Q: How does a small helical protein hold a surface that is greasy along its middle and charged around its rim? That is the problem this site poses on the target, an SKP1-like protein from Arachis.
Target sequence: MGSPLKKIMLCSSEKEIFSVEEQVMVQHSVIINNMIEDGSYNHEESKIPLDCVDSKTLKKVIDYCTHHTHHHNDNQEDLEAWDAQFLNVDSNGLYDLLMAANYLEIRNLMDLIYRTIKNMIKGKKIDEIRRILNIKDHGFTPEEEEQNRKEYPHFY
Starting binder, 80 residues: SNEYLVELLRELLEEALEVAEKVEEMSVEEIEALLATPKMLKNWVKRLKDKEMREELADAVEEIEKAMEYIERVIRRKKQ

Predicted complex (target, then binder):
């Protein structure tokens, strides 16, 4: 039987506590890694206050870091599919996630968000653009797809 | 870091401005579909709490606002 993995406690702006594996956060967040390396965090009595990150966003940050730590060896297609579903959020959610990634210095998450927005700008297929702009829109009928191909051929 | 965030947002704003150069060739529906992203980026910069970051991006936001005003005029002409 192995020893339990070391955990750290993160405290959201709403004062909700999230216990997460230390390796998950230090691997992705420069800020948290620095706190642990310089000894300013006491595992037994301390919480890391994240006063500018709400609970909803912190959950998503933790999900991102956990997935990319434990599924590092997945093939590229599976990783891209997960990332696409992970970022299937509205504009406010995407903004909050980018601000949290910047605050915690999680570069790979910032870069993923950047690439996602860049693709929205560079004329992705109209169906993909509608999905990104309207998270609740889950697709077109076959008739609508045919009409879109006629009207927007450079997006197809 | 805040410096990296400013760099990313500036690049996105500049790429959104490049799309504006193509609107004369686009249909109204294509233009309307693409306007949401520039609006989103402008609102994001305005929401930034750090005043220095907002000031560093102010010129790019102003250019986007002017481009969006132009685009709206193009839309009106195409609909007549």
């Amino acid at each position: 039987m192995g020893s339990p993995l070391k955990k750290i406690m993160l405290c959201s702006s709403e004062k909700e506590i999230f216990s997460v594996e230390e390796q998950v956060m230090v691997q992705h967040s420069v800020i948290i890694n620095n706190m642990i390396e310089d000894g300013s965090y006491n595992h037994e009595e301390s919480k890391i206050p994240l006063d500018c990150v709400d609970s909803k966003t912190l959950k998503k940050v933790i999900d991102y870091c956990t997935h990319h730590t434990h599924h590092h060896n997945d093939n590229q297609e599976d990783l891209e599919a997960w990332d696409a579903q992970f970022l299937n959020v509205d504009s406010n959610g995407l903004y909050d996630l980018l601000m949290a990634a910047n605050y915690l210095e999680i570069r790979n998450l910032m870069d993923l968000i950047y690439r996602t927005i860049k693709n929205m700008i560079k004329g992705k297929k109209i169906d993909e653009i509608r999905r990104i702009l309207n998270i609740k829109d889950h697709g077109f009928t076959p008739e609508e797809e045919e009409q879109n191909r006629k009207e927007y051929p450079h997006f197809y | 870091s805040n410096e990296y965030l400013v760099e990313l947002l500036r690049e996105l704003l500049e790429e959104a401005l490049e799309v504006a150069e193509k609107v004369e060739e686009m249909s109204v529906e294509e233009i309307e579909a693409l306007l949401a992203t520039p609006k989103m980026l402008k609102n994001w910069v305005k929401r930034l709490k750090d005043k220095e970051m907002r000031e560093e991006l102010a010129d790019a936001v102003e250019e986007i606002e002017k481009a969006m005003e132009y685009i709206e005029r193009v839309i009106r002409r195409k609909k007549q």
What is there to hold on to?

A: Leu98, Met99, Met110, Ile117, Ile121, Ile126 and Ile129 of the target offer greasy contact. Around them lie positive charges (Arg107, Lys118, Lys122, Arg130), acids (Asp96, Asp111) and the rings of Tyr95 and Tyr114. A binder has to cover the grease without stranding the polar groups. The starting design lays its first two helices here. Every structure below is modelled, and every verdict on binding is a prediction drawn from scoring that modelled interface, not a measurement.

Q: Take a mutant with two edits: proline in place of Tyr4 and histidine in place of Leu48. Tyr4, on the binder's first helix, lies against the target's Arg107 and Met110 and hydrogen-bonds to Asp111. Leu48, in the loop after helix 2, touches Met99. What happens?

A: There is a large predicted loss, so the working design stays as it is. Pro4 only grazes Asn102, Arg107 and Met110, while His48 keeps Met99. Arg47's backbone hydrogen bond to Tyr95 also disappears. Proline has neither the ring nor the hydroxyl of tyrosine, which probably hurts, but the two edits can't be separated.

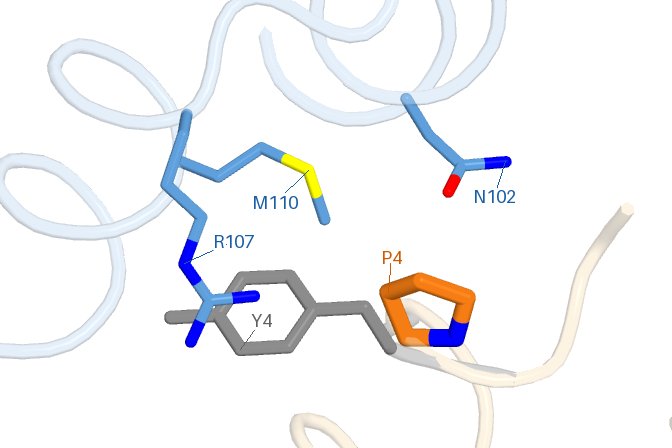
Proline in place of the binder's Tyr4, near target residues Asn102, Arg107 and Met110; the old side chain is gray, the new one orange and the target's residues blue. Here and below, any dashes link polar atoms that lie close in one sampled model; the text goes by what most predictions agree on, which may be fewer bonds.

Q: Next, glycine in place of Leu8 and arginine in place of Glu72. Leu8 sits one helical turn after Tyr4 and touches the target's Met110 and Tyr114. Glu72, on helix 3, has no steady contact.

A: Predicted affinity rises, and both edits join the working design. Gly8 makes only slight contact with Tyr114, and Arg72 has no steady partner. But the binder shifts: Tyr4 now meets Tyr114 and adds a backbone hydrogen bond to it, while Glu11 trades its hydrogen bond to Tyr114 for contact with Lys118. Perhaps the smaller residue lets the helix settle better, though the edits came as a pair.

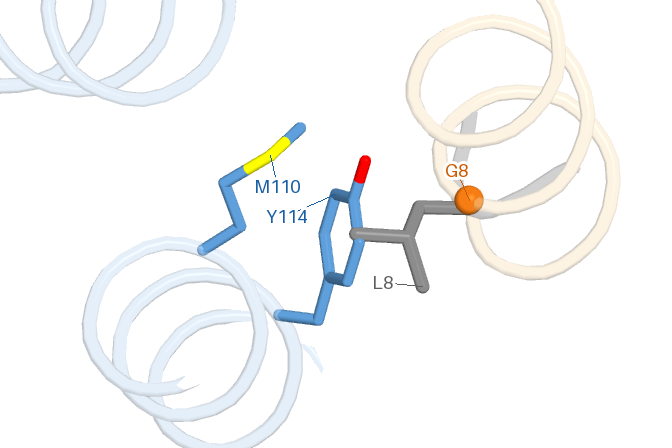
Glycine in place of the binder's Leu8, near target residues Met110 and Tyr114.

Q: What about asparagine in place of Leu5, with threonine in place of Leu48? Leu5 is buried among the target's Leu98, Met99, Asn102 and Met110. Leu48 touches Met99, and its backbone hydrogen-bonds to Tyr95.

A: This pair is strongly disfavored by the calculation, and neither edit is kept. The model finds no placement firm enough to read new contacts from. A polar amide is a poor match for a largely greasy pocket, which may be part of the cause, but threonine's share is unknown.

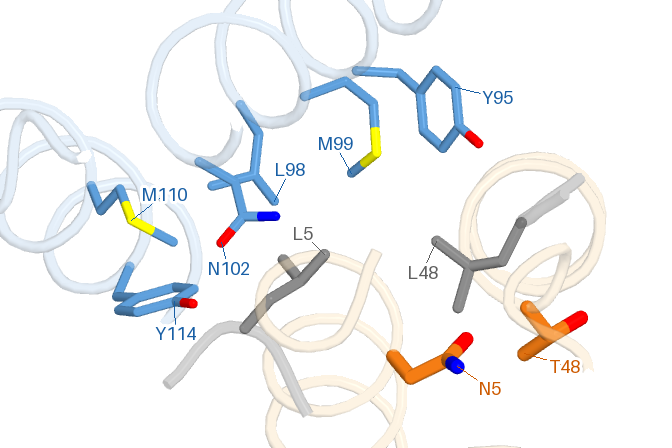
Asparagine in place of Leu5 and threonine in place of Leu48, near target residues Tyr95, Leu98, Met99, Asn102, Met110 and Tyr114.

Q: Now a single edit: asparagine in place of Trp44. This helix 2 tryptophan hydrogen-bonds to the target's Ser91 and covers Leu94, Tyr95, Leu98 and Ile117.

A: Predicted affinity falls, and Trp44 stays. Asn44 hydrogen-bonds to Asn92 and touches Tyr95, but the rest of the tryptophan's contacts are gone. The binder shifts, and Arg47 loses its hydrogen bond to Asn92. The likely reason is size and polarity: a small amide can't cover that greasy patch.

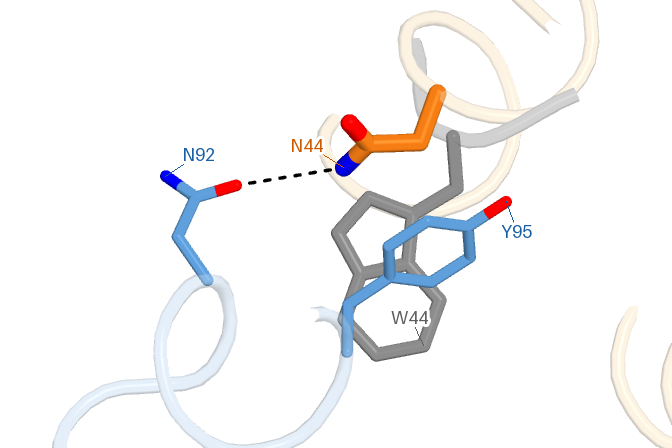
Asparagine in place of the binder's Trp44, near target residues Asn92 and Tyr95.

Q: And lysine in place of Glu32, a helix 2 residue with no steady contact to the target?

A: Predicted affinity is lower, so Glu32 remains. Lys32 just reaches Phe140 and Glu145, and the binder's placement moves. Nothing in these contacts accounts for the loss; a lysine near a glutamate might even be expected to help.

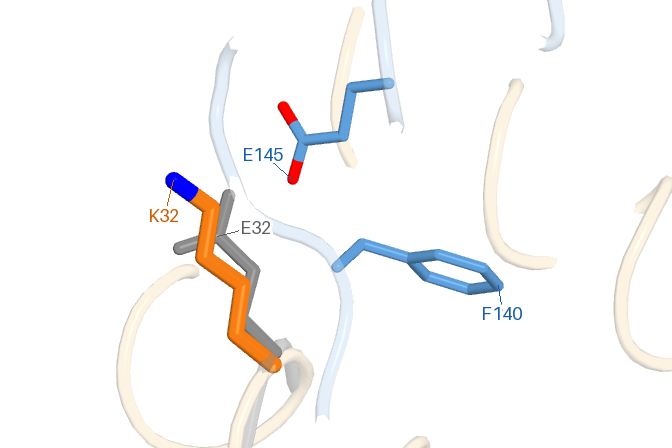
Lysine in place of the binder's Glu32, near target residues Phe140 and Glu145.

Q: Leu5 comes up again, this time with methionine in its place and lysine in place of Leu41. Leu5 still fills the pocket of Leu98, Met99, Asn102 and Met110; Leu41, on helix 2, lightly touches the target's Ile117 and Ile121.

A: The calculation gives a large predicted loss, and the working design is unchanged. Again no trustworthy placement emerges, so there are no new contacts to describe. Lysine puts a charge beside two isoleucines, a plausible cause, but methionine's part can't be ruled out.

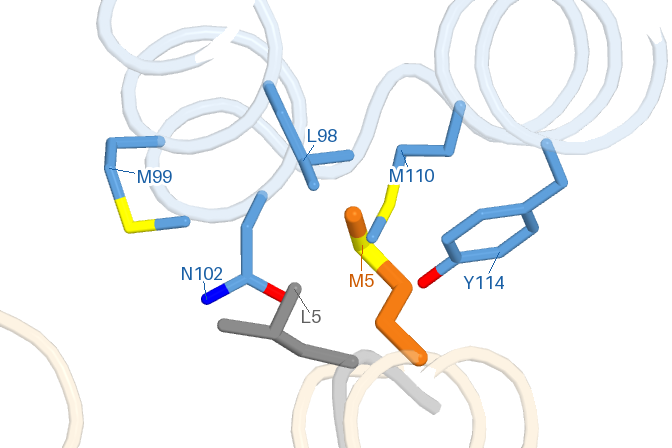
Methionine in place of the binder's Leu5, near target residues Leu98, Met99, Asn102, Met110 and Tyr114.

Q: Consider two edits away from the target: glycine in place of Ala36 on helix 2 and serine in place of Asp50 in the loop after it. Neither old residue has a steady contact.

A: The result is a predicted gain, and the working design takes on both. Gly36 and Ser50 also lack steady contacts, although the binder's placement shifts. The contacts don't explain the improvement or show which edit matters.

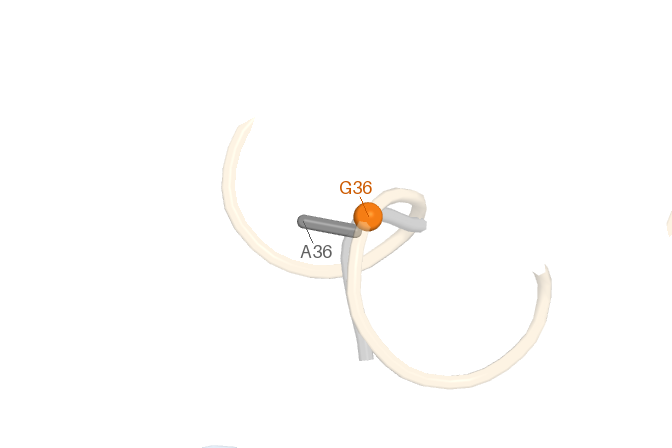
Glycine in place of the binder's Ala36, with no target residue close enough to be drawn.

Q: Next, isoleucine in place of Ala16 and proline in place of Arg47. Ala16 touches the target's Ile121. Arg47, near the end of helix 2, forms a salt bridge with Asp96, hydrogen-bonds to Asn92, and meets Tyr95 through both side-chain contact and a backbone hydrogen bond.

A: Predicted affinity drops by a large margin, and neither edit is carried forward. Ile16 keeps Ile121, but Pro47 retains only contact with Tyr95. Proline has no charge to offer Asp96, which likely costs a good deal, though isoleucine's effect isn't isolated.

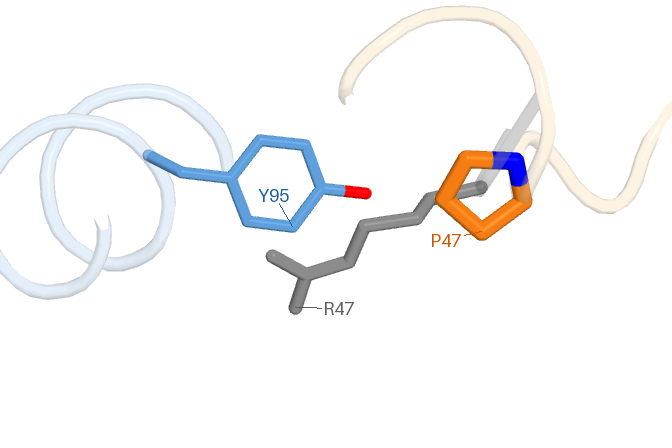
Proline in place of the binder's Arg47, near target residue Tyr95.

Q: Phenylalanine in place of Tyr4 removes just a hydroxyl. In the working design, Tyr4 touches the target's Arg107, Met110, Asp111 and Tyr114, hydrogen-bonds to Asp111, and makes a backbone hydrogen bond to Tyr114.

A: That edit is disfavored by the calculation, so Tyr4 stays. Phe4 keeps Arg107, Met110, Tyr114 and the backbone bond, but loses Asp111 altogether. With the ring preserved, the missing hydroxyl is the likely reason.

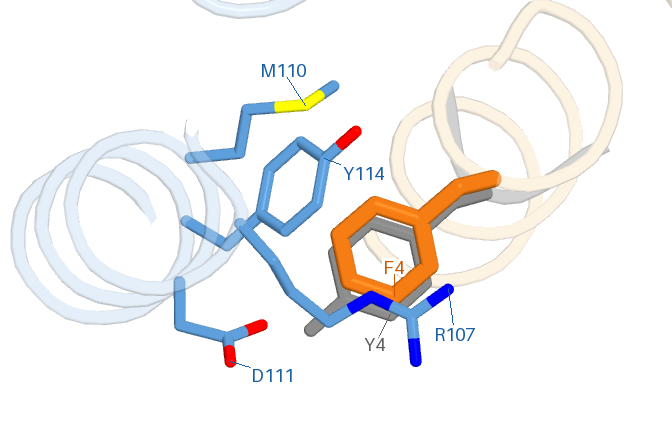
Phenylalanine in place of the binder's Tyr4, near target residues Arg107, Met110, Asp111 and Tyr114.

Q: What does valine do in place of Thr37, a helix 2 residue resting on the target's Ile121?

A: Predicted affinity increases, and valine enters the working design. Val37 touches both Ile121 and Ile129, and as the binder shifts, Leu34 reaches Ile129 and Glu29 forms a salt bridge with Arg130. Glu15 gives up its salt bridge with Lys118. Swapping a hydroxyl for a methyl plausibly suits a surface lined with isoleucine.

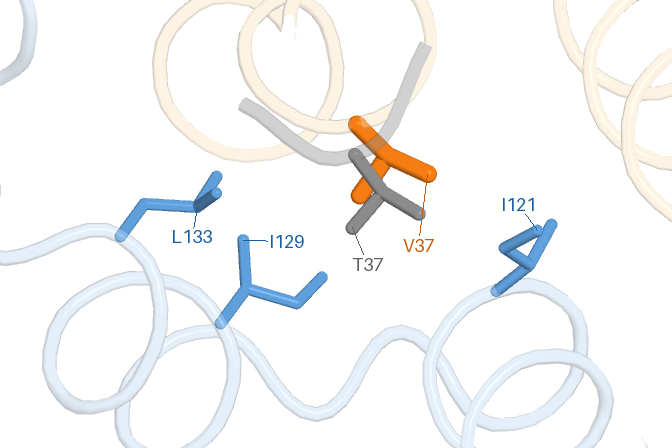
Valine in place of the binder's Thr37, near target residues Ile121, Ile129 and Leu133.

Q: Then glutamine in place of Ser1 and valine in place of Glu30. Ser1 grazes the target's Asn102, Glu105 and Arg107; Glu30, on helix 2, touches Ile126.

A: Predicted affinity is essentially unchanged, and the working design stays put. Gln1 hydrogen-bonds to Asn102 and Arg107, and Val30 touches Lys124 and Ile126. Meanwhile Tyr4 loses its contacts with Tyr114, including the backbone hydrogen bond, which may offset the new ones.

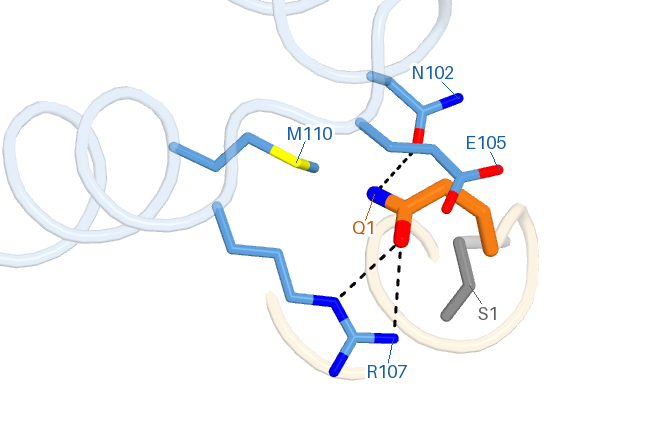
Glutamine in place of the binder's Ser1, near target residues Asn102, Glu105, Arg107 and Met110.

Q: Glutamate in place of Arg72 restores the starting residue on helix 3. Arg72 now brushes the target's Asn148. Does the reversal matter?

A: Hardly: the prediction is level, and Arg72 is retained. Glu72 has no steady contact, so little seems to depend on this side chain. That hints that glycine at position 8 drove the earlier gain, although the rest of the design has changed since.

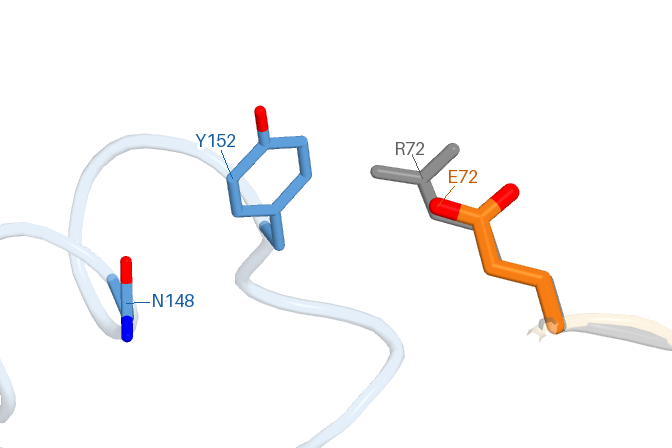
Glutamate in place of the binder's Arg72, near target residues Asn148 and Tyr152.

Q: Now glutamine in place of Glu15 and valine in place of Ala16, neighbors on helix 1. Glu15 touches the target's Ile121 and forms a salt bridge with Lys122; Ala16 lightly touches Ile121.

A: The calculation sees no real difference, and the old pair stays. Gln15 touches Ile121 and Lys122 without a salt bridge, while Val16 makes fuller contact with Ile121. Added greasy contact may compensate for the lost charge pairing.

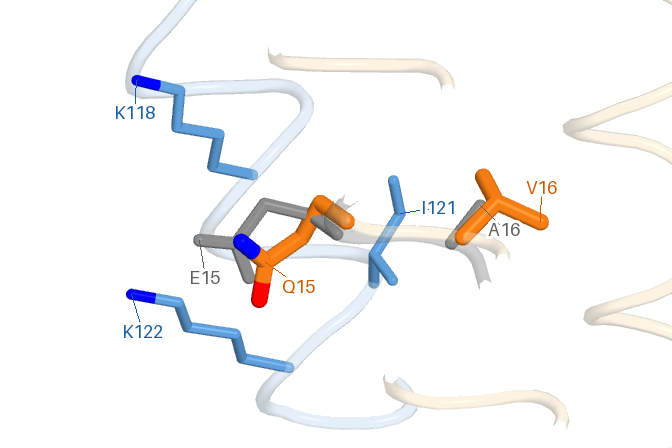
Glutamine in place of Glu15 and valine in place of Ala16, near target residues Lys118, Ile121 and Lys122.

Q: Would isoleucine in place of Val37 do more? Val37 touches the target's Ile121 and Ile129.

A: Predicted affinity holds steady, and valine remains. Ile37 touches the same two isoleucines, so the extra bulk apparently finds nothing new to cover.

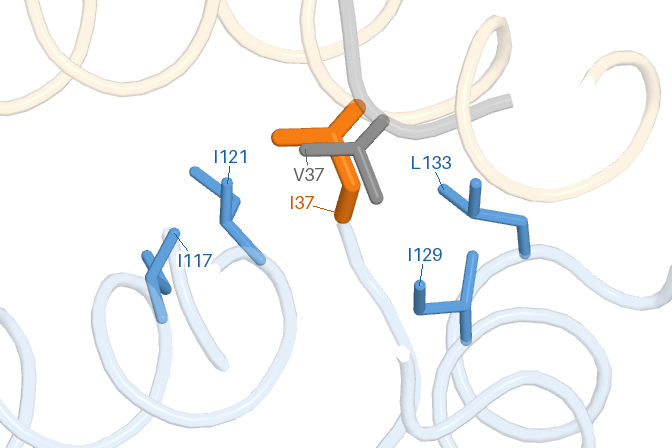
Isoleucine in place of the binder's Val37, near target residues Ile117, Ile121, Ile129 and Leu133.

Q: Glu15 and Ala16 change again, to aspartate and glycine. The old contacts are the same: Ile121 and a salt bridge to Lys122 for Glu15, a light touch on Ile121 for Ala16.

A: This mutant is predicted to bind about as well as the working design, which doesn't change. Asp15 only skims Lys118, Ile121 and Lys122, as the shorter acid reaches less far. Val19 loses Ile121, but Met40 gains Ile117, a possible balance.

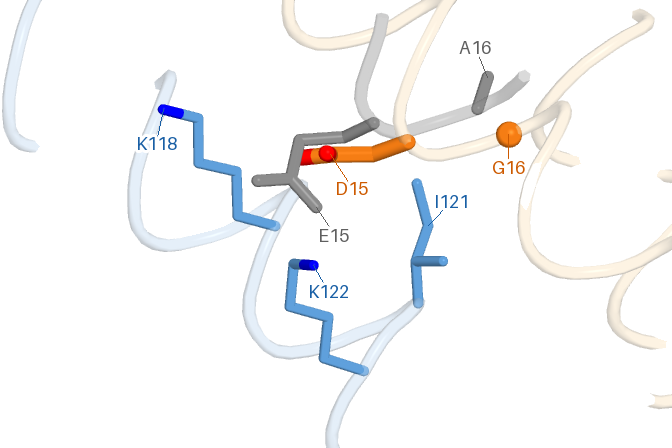
Aspartate in place of Glu15 and glycine in place of Ala16, near target residues Lys118, Ile121 and Lys122.

Q: Back to Trp44, with tyrosine in its place. The tryptophan still hydrogen-bonds to the target's Ser91 and covers Leu94, Tyr95, Leu98 and Ile117.

A: No clear change is predicted, and Trp44 is kept. Tyr44 hydrogen-bonds to the backbone of Ser91 and touches Tyr95, while Met40 picks up Ile117. Tyrosine covers less but stays aromatic, which may be why it fares better than asparagine.

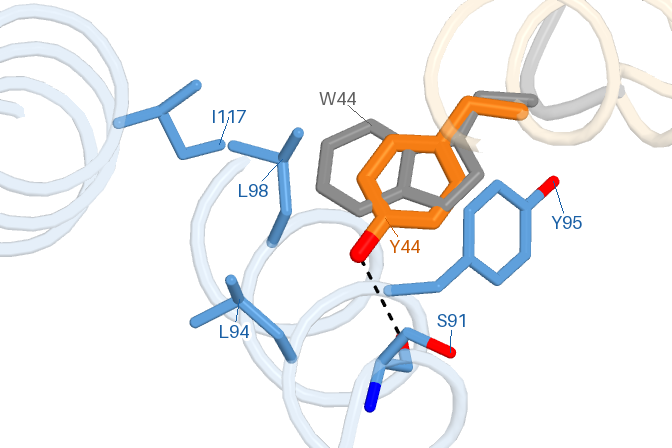
Tyrosine in place of the binder's Trp44, near target residues Ser91, Leu94, Tyr95, Leu98 and Ile117.

Q: And aspartate in place of Glu30, which touches the target's Ile126?

A: Predicted affinity stays about where it is, and Glu30 remains. Asp30 keeps Ile126 and forms a salt bridge with Arg130, but Glu29 loses its own salt bridge to that arginine, and Glu15 loses the one to Lys122. Charge pairs seem to be traded rather than added.

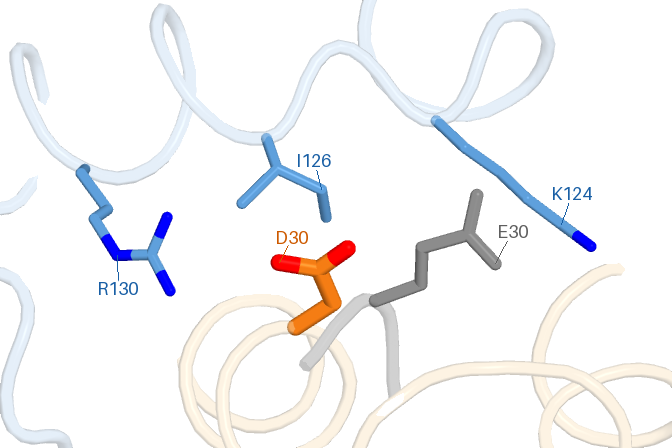
Aspartate in place of the binder's Glu30, near target residues Lys124, Ile126 and Arg130.

Q: Which design comes out on top?

A: The best is the working design as it stands after valine replaces Thr37. It carries Gly8, Gly36, Val37, Ser50 and Arg72, and its predicted affinity is far higher than the starting design's.
Final binder: SNEYLVEGLRELLEEALEVAEKVEEMSVEEIEALLGVPKMLKNWVKRLKSKEMREELADAVEEIEKAMEYIRRVIRRKKQ

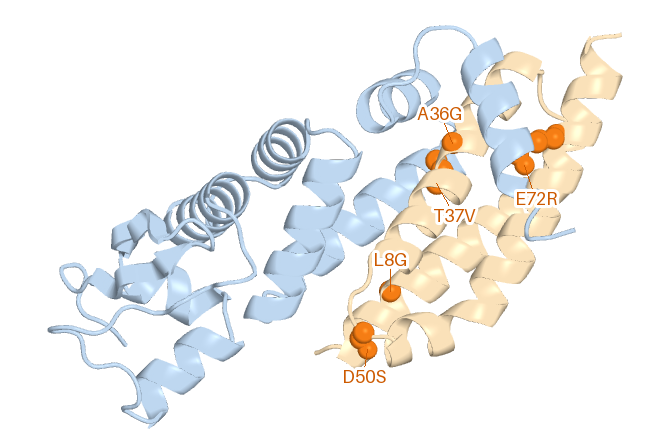
The whole final complex, with the target pale blue, the binder pale orange and the side chains that differ from the start shown as orange spheres.

Q: So what does this target want from a binder?

A: The predictions favor a greasy core with a few well-placed polar groups. Position 4 needs tyrosine: its ring covers Met110 and its hydroxyl goes with the Asp111 contact. Position 44 needs a broad aromatic; tyrosine holds up where asparagine doesn't. Position 37 favors valine or isoleucine over threonine, against Ile121 and Ile129. Leucine at position 5 and arginine at 47, which pairs with Asp96, both look important, but their replacements were only tried alongside other edits. Glycine at position 8 looks helpful, with the same caution. Positions 15, 16 and 30 tolerate the changes tried. What to avoid is proline at 4 or 47, a polar residue at 5, and lysine at 32 or, less certainly, at 41.